Q: Which surface of the target, an acylphosphatase from Leptospiraceae, does this nanobody cover?

Target: MDSASPQISSLRIVVHGRVQGVGFRQFTAGKARQYRIRGQVRNMPDGTVECIALADEATMKRFLADLQKGPLFSRVDRVITEKIQATEVPDFRIVY

Starting nanobody: EVQLVESGGGLVQAGGSLRLSCVASGITISGHNMAWYRQPPGNERDWVATIHRRLIAYADSVKGRFTVSRDNAKNTLYLQMNSLEPEDTATYYCWDKWNDIWGQGTLVTVSS

A: It covers a face of strands and adjoining loops. The binder's CDR2 runs alongside target residues Gln85 to Thr87, its CDR3 lies over Arg42, Met44, Pro45 and Glu50, and its framework Trp47 rests against the target's Arg12, Glu82 and Ile84. Numbering is sequential along each chain, not by an antibody scheme. Every structure and binding effect described here is computed, not measured.

Q: Summarise the predicted binding consequence of the N33V, D100E variant.

A: Greatly reduced binding, with no reliable placement on the target. The binder's Asn33, in CDR1, only grazes target Gln40, Arg42, Val95 and Tyr96, and its Asp100, in CDR3, brushes Pro45. Valine removes a polar group and glutamate lengthens an acid, but such faint contacts do not explain the loss.

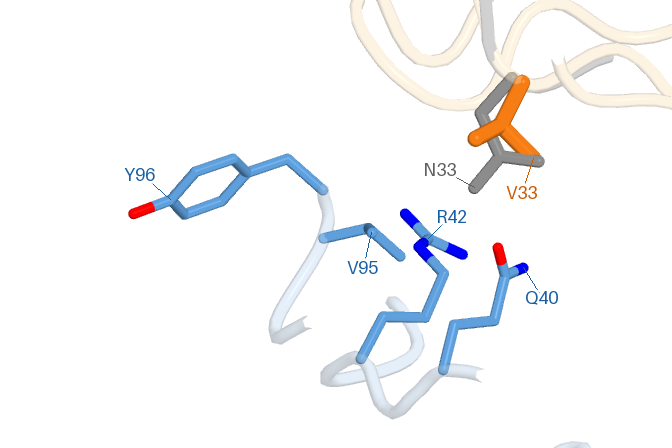
N33V overlaid on the earlier pose, with the old side chain gray, the new one orange, and target Gln40, Arg42, Val95 and Tyr96 blue. In every panel, a dashed line is a polar contact in that particular model; the text follows the consensus of the predictions, so the two can differ.

Q: Describe the change in predicted affinity resulting from R53S with A59G.

A: Predicted affinity falls sharply, and no dependable pose emerges. Both positions are in CDR2, where Arg53 sits near the like-charged target Arg93 and Ala59 skims target Glu82 and Lys83. Removing a repulsion might seem helpful, but both mutations also shrink side chains and could loosen the loop.

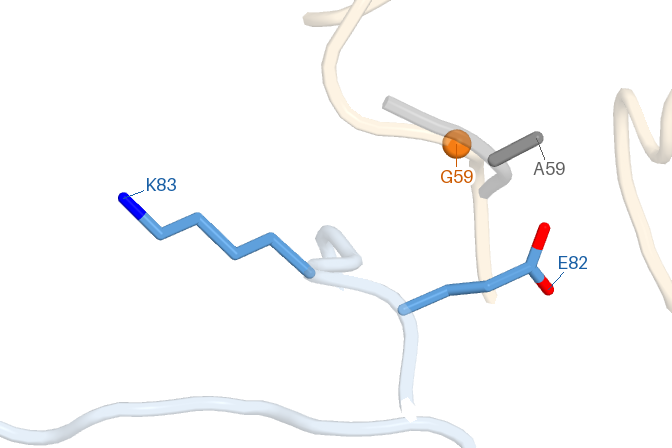
A59G beside target Glu82 and Lys83.

Q: Is N33Q with H52Y a predicted improvement or regression over the running best?

A: A large regression, leaving the binder's position uncertain. Its His52, in CDR2, hydrogen-bonds to target Gln40 and leans on Val95. A longer tyrosine may not fit that arrangement, although the extension of binder residue 33 could also be responsible.

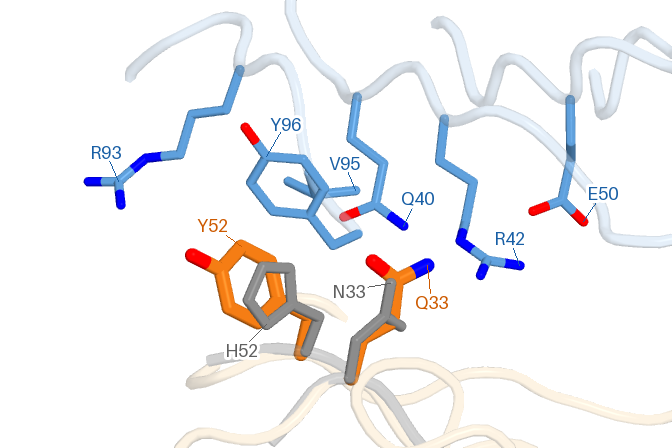
N33Q and H52Y overlaid on the earlier pose, near target Gln40, Arg42 and Val95.

Q: Does L55I with W98R weaken predicted binding?

A: Yes, severely, and the complex cannot be modelled reliably. The binder's Leu55 nestles among target Gln40, Ile52 and Val89, where isoleucine's earlier branch may fit poorly. In CDR3, Trp98 has only a glancing contact with target Tyr96, and arginine adds positive charge to a loop near target Arg42. Either mutation could matter.

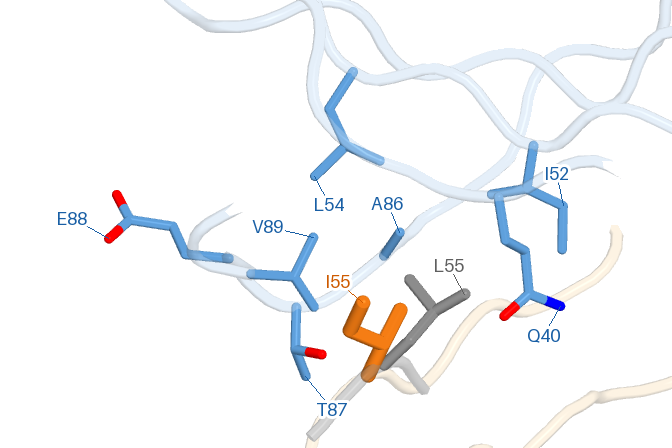
L55I overlaid on the earlier pose, among target Gln40, Ile52 and Val89.

Q: What does I56S do to predicted binding?

A: It reduces it greatly, with no trustworthy pose remaining. The binder's Ile56 hydrogen-bonds through its backbone to target Thr87 and also rests against that residue. Serine has the same backbone atoms, so the likely problem is too little side chain to cover Thr87 and support the pairing.

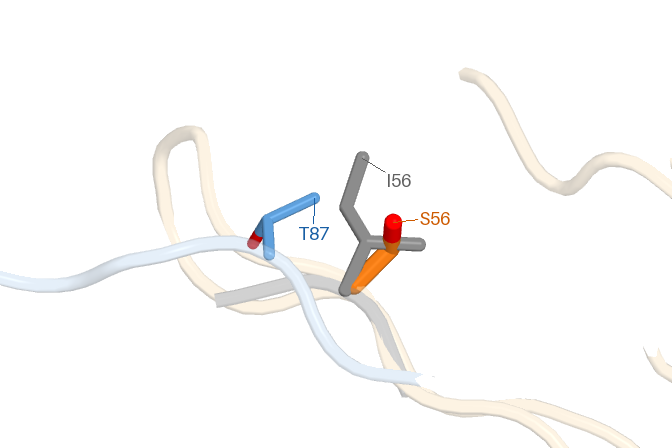
I56S overlaid on the earlier pose, beside target Thr87.

Q: How does predicted affinity change with R54W and L55V?

A: It falls steeply, and the binding arrangement becomes uncertain. In CDR2, Arg54 makes a backbone hydrogen bond to target Thr87 and lies against Pro90. Tryptophan puts a rigid ring there, while valine shortens the neighbour that reaches target Ile52 and Val89. Their effects cannot be separated here.

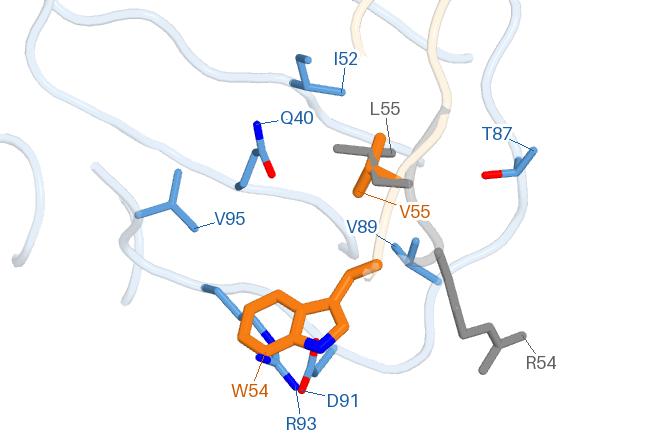
R54W and L55V overlaid on the earlier pose, near target Gln40, Ile52, Thr87 and Val89.

Q: Is N33M with K97Y expected to improve on the running best or regress?

A: It regresses badly, with no convincing placement. The binder's Lys97, in CDR3, forms a salt bridge with target Glu50 and lies along Arg42 despite their like charges. Tyrosine cannot make that bridge, but methionine also removes the amide at binder position 33, so the lost charge need not be the cause.

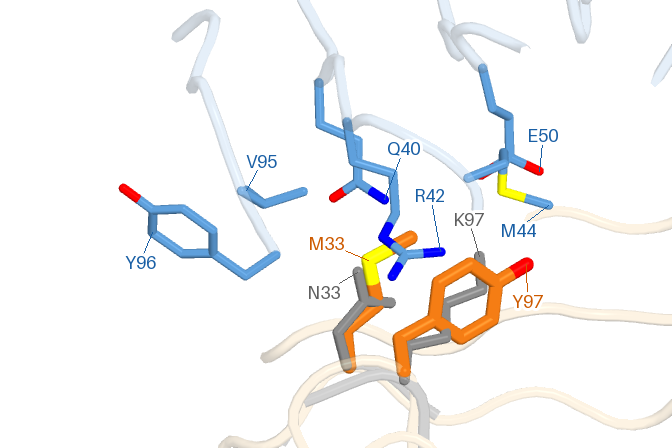
K97Y and N33M overlaid on the earlier pose, near target Gln40, Arg42, Met44 and Glu50.

Q: Does H32N with R53S weaken binding in the predictions?

A: Yes, greatly, and no pose is credible. The binder's His32, in CDR1, has no persistent target contact. R53S has now fared poorly with different partners, which casts suspicion on it, though easing the repulsion from target Arg93 would not explain a loss.

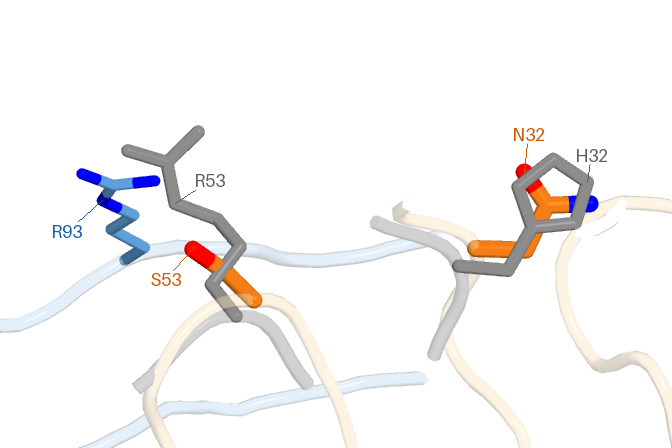
R53S and H32N, with target Arg93.

Q: Summarise the predicted effect of N33G.

A: Much weaker binding, without a reliable pose. Removing the binder's Asn33 side chain is enough by itself, despite its light contact with target Gln40 and Arg42. Glycine may make CDR1 too flexible, or a polar group may be useful beside those residues.

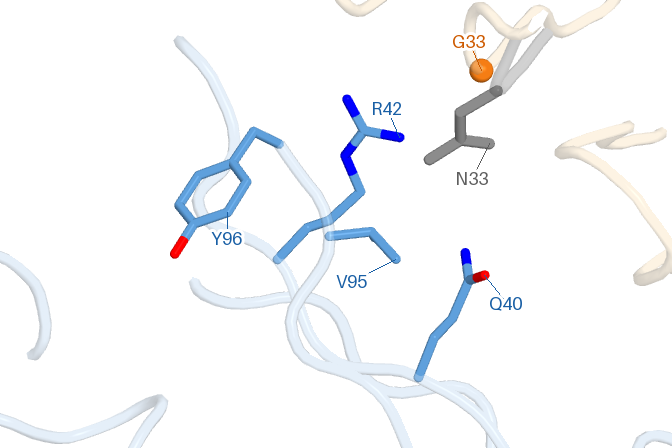
N33G near target Gln40, Arg42, Val95 and Tyr96.

Q: Describe how R54E with W95Q changes predicted affinity.

A: It drops a long way, and the binder has no clear position. Its Trp95, in CDR3, covers target Met44 and Pro45, a nonpolar patch that glutamine would cover less well. R54E simultaneously reverses a charge near target Thr87 and Pro90, so the cause remains open.

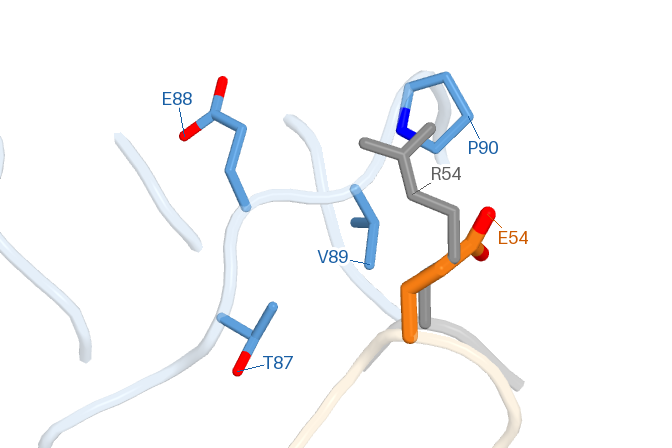
R54E beside target Thr87, Glu88, Val89 and Pro90.

Q: Is R53Y a predicted improvement or regression?

A: A large regression, again lacking a dependable pose. This mutation alone removes the binder's positive charge near target Arg93 while keeping a bulky side chain. The contacts do not explain the result. Since the serine variants also fare poorly, Arg53 may help shape CDR2.

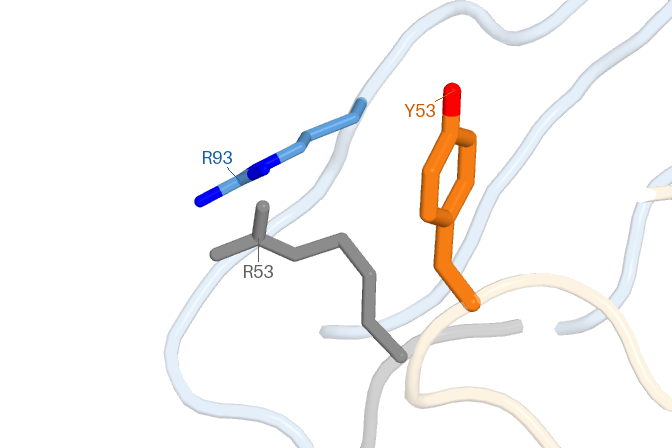
R53Y beside target Arg93.

Q: Does Y58R weaken predicted binding?

A: No, it strengthens it, and this variant replaces the starting design as the running best. Binder Arg58, in CDR2, keeps the backbone-to-backbone hydrogen bond that tyrosine makes with target Gln85. Elsewhere, binder Trp98 now settles against target Tyr96. The benefit may come from a small shift in how the binder sits, as the local contact is unchanged.

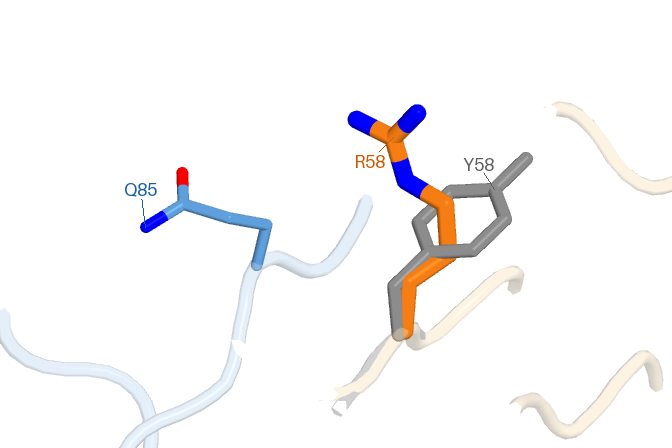
Y58R beside target Gln85.

Q: Summarise the predicted consequence of adding K97F and W98D.

A: Enhanced binding, so both carry forward. Binder Phe97 lies against target Arg42 and Val95, giving up lysine's salt bridge to Glu50 and backbone hydrogen bond to Arg42. Asp98 loses tryptophan's contact with target Tyr96 and finds no steady partner.

Binder Asn33 gains a hydrogen bond to target Arg42, while binder Tyr37 loses one to Arg12 and binder Thr50 leaves target Ile52. A more negative CDR3 may suit the area around Arg42, but neither mutation can be credited alone.

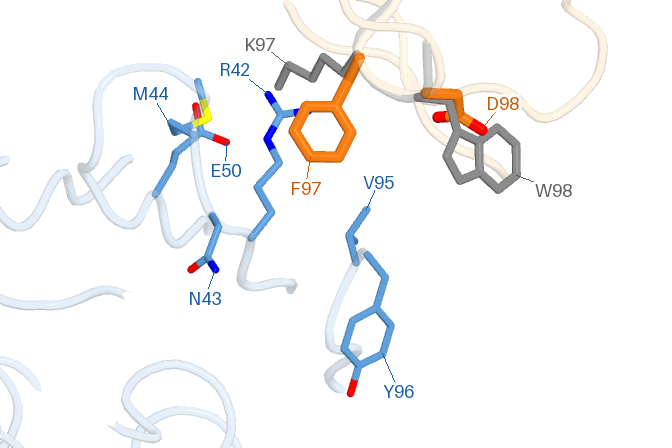
K97F and W98D near target Arg42, Met44, Glu50, Val95 and Tyr96.

Q: What happens to predicted affinity with L55V and I56Q?

A: It falls heavily, and the pose becomes unreliable. Valine shortens the binder's reach toward target Gln40, Ile52 and Val89, while glutamine puts a flexible polar chain against Thr87. Every variant replacing Leu55 has fared poorly, which suggests that its shape matters, though each includes another mutation.

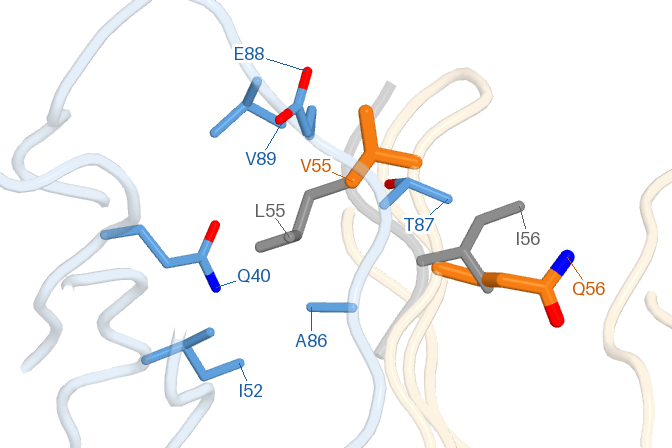
L55V and I56Q overlaid on the earlier pose, near target Gln40, Ile52, Thr87 and Val89.

Q: Is I56H with F97L predicted to be an improvement or a regression?

A: An improvement, and it becomes the running best. Binder His56 preserves isoleucine's backbone bonds and close contact with target Thr87, so its ring may offer support that serine cannot. Leu97 stays against target Arg42 but exchanges Val95 for Met44.

Binder Asp98 now forms a salt bridge with target Arg42, and binder Tyr37 regains its hydrogen bond to Arg12, although binder Asn33 loses its bond to Arg42. These shifts may explain the gain, which belongs to the pair.

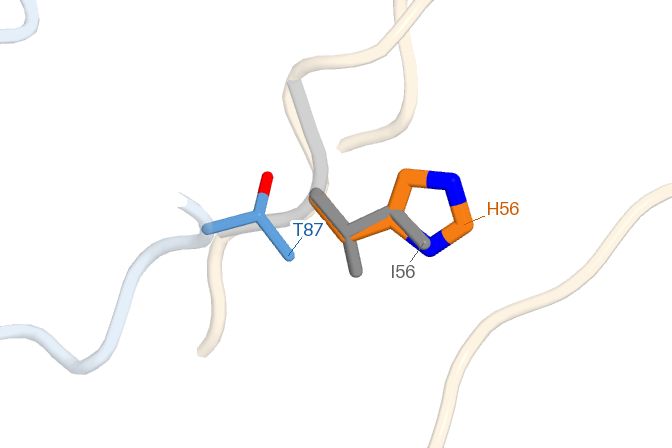
I56H beside target Thr87.

Q: Does N33D with R54W weaken predicted binding?

A: No, binding looks about the same, and neither mutation is kept. Binder Asp33 stays against target Arg42 and adds a salt bridge to it. Trp54 trades arginine's backbone bond to target Thr87 for contact with Val89 and Arg93, while binder His52 shifts its packing from Val95 to Gln40. Gains and losses may cancel. Tryptophan's acceptability here also points toward L55V in the earlier R54W variant, though the backgrounds differ.

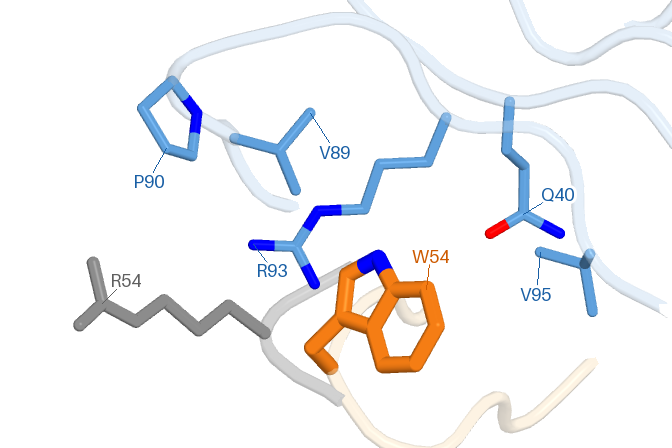
R54W near target Gln40, Val89, Pro90, Arg93 and Val95.

Q: Summarise what A57Y with W95I does to predicted binding.

A: It reduces it greatly, leaving no reliable pose. The binder's small Ala57 sits against target Ala86, where tyrosine may be too bulky. Isoleucine at binder position 95 stays nonpolar but lacks tryptophan's broad ring over target Met44 and Pro45. Either could account for the loss.

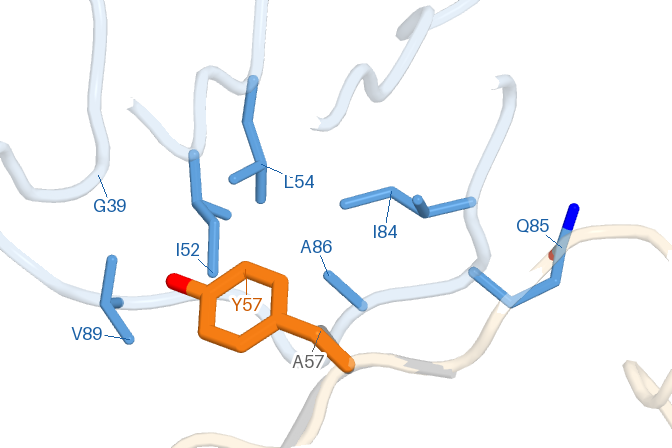
A57Y overlaid on the earlier pose, near target Ile52, Ile84, Gln85 and Ala86.

Q: Describe the change in predicted affinity from N33E with L97K.

A: Predicted affinity rises, and both mutations are kept. Where asparagine only rests against target Arg42, binder Glu33 adds a salt bridge to it and a hydrogen bond to Gln40. Binder Lys97 keeps leucine's contacts with target Arg42 and Met44, and restores the backbone bond to Arg42 and the salt bridge to Glu50. Glu33 comes close to the like-charged Glu50, which the lysine may offset, so the mutations may work together.

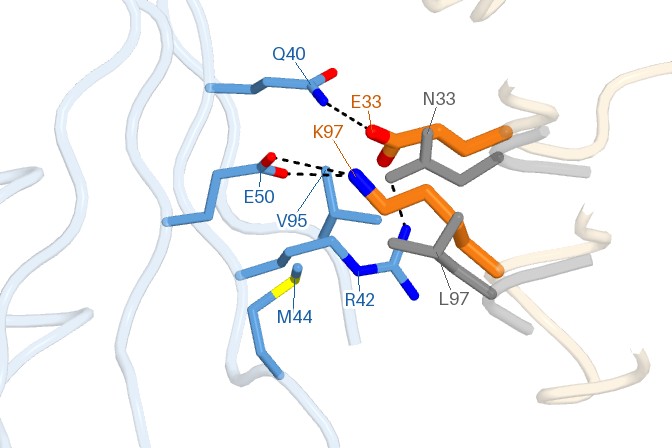
N33E and L97K near target Gln40, Arg42, Met44, Glu50 and Val95.

Q: Which design is best overall?

A: That last variant, which has a confidently modelled interface and is predicted to bind far better than the start. It carries N33E, I56H, Y58R and W98D, with position 97 back at lysine.

Final nanobody: EVQLVESGGGLVQAGGSLRLSCVASGITISGHEMAWYRQPPGNERDWVATIHRRLHARADSVKGRFTVSRDNAKNTLYLQMNSLEPEDTATYYCWDKDNDIWGQGTLVTVSS

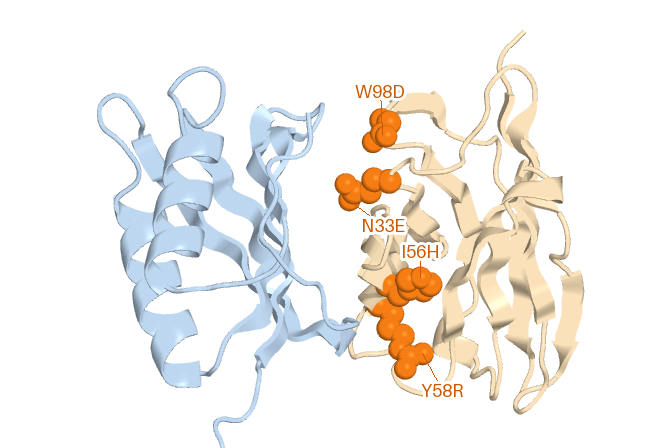
The final complex, with the target pale blue, the binder pale orange, and side chains that differ from the start as orange spheres.

Q: What does this target want from a binder?

A: The predictions favor a CDR2 backbone paired with target Gln85 and Thr87, using arginine at binder position 58 and a substantial side chain, histidine or isoleucine, at 56. They favor complementary charges nearby: binder Glu33 and Asp98 for target Arg42, and binder Lys97 for Glu50. Position 97 also accepts leucine or phenylalanine in designs carrying Asp98.

The best designs keep binder Leu55 against target Ile52 and Val89, Ala57 against Ala86, His52 bonded to Gln40, and Trp95 over Met44 and Pro45, although none of these is varied alone. Framework Trp47 and Asp60, never mutated, hold the target's Glu82 to Ile84 stretch.

The clearest things to avoid are glycine at binder position 33, serine at 56 and tyrosine at 53, where the predictions favor keeping arginine despite its like-charged neighbour on the target.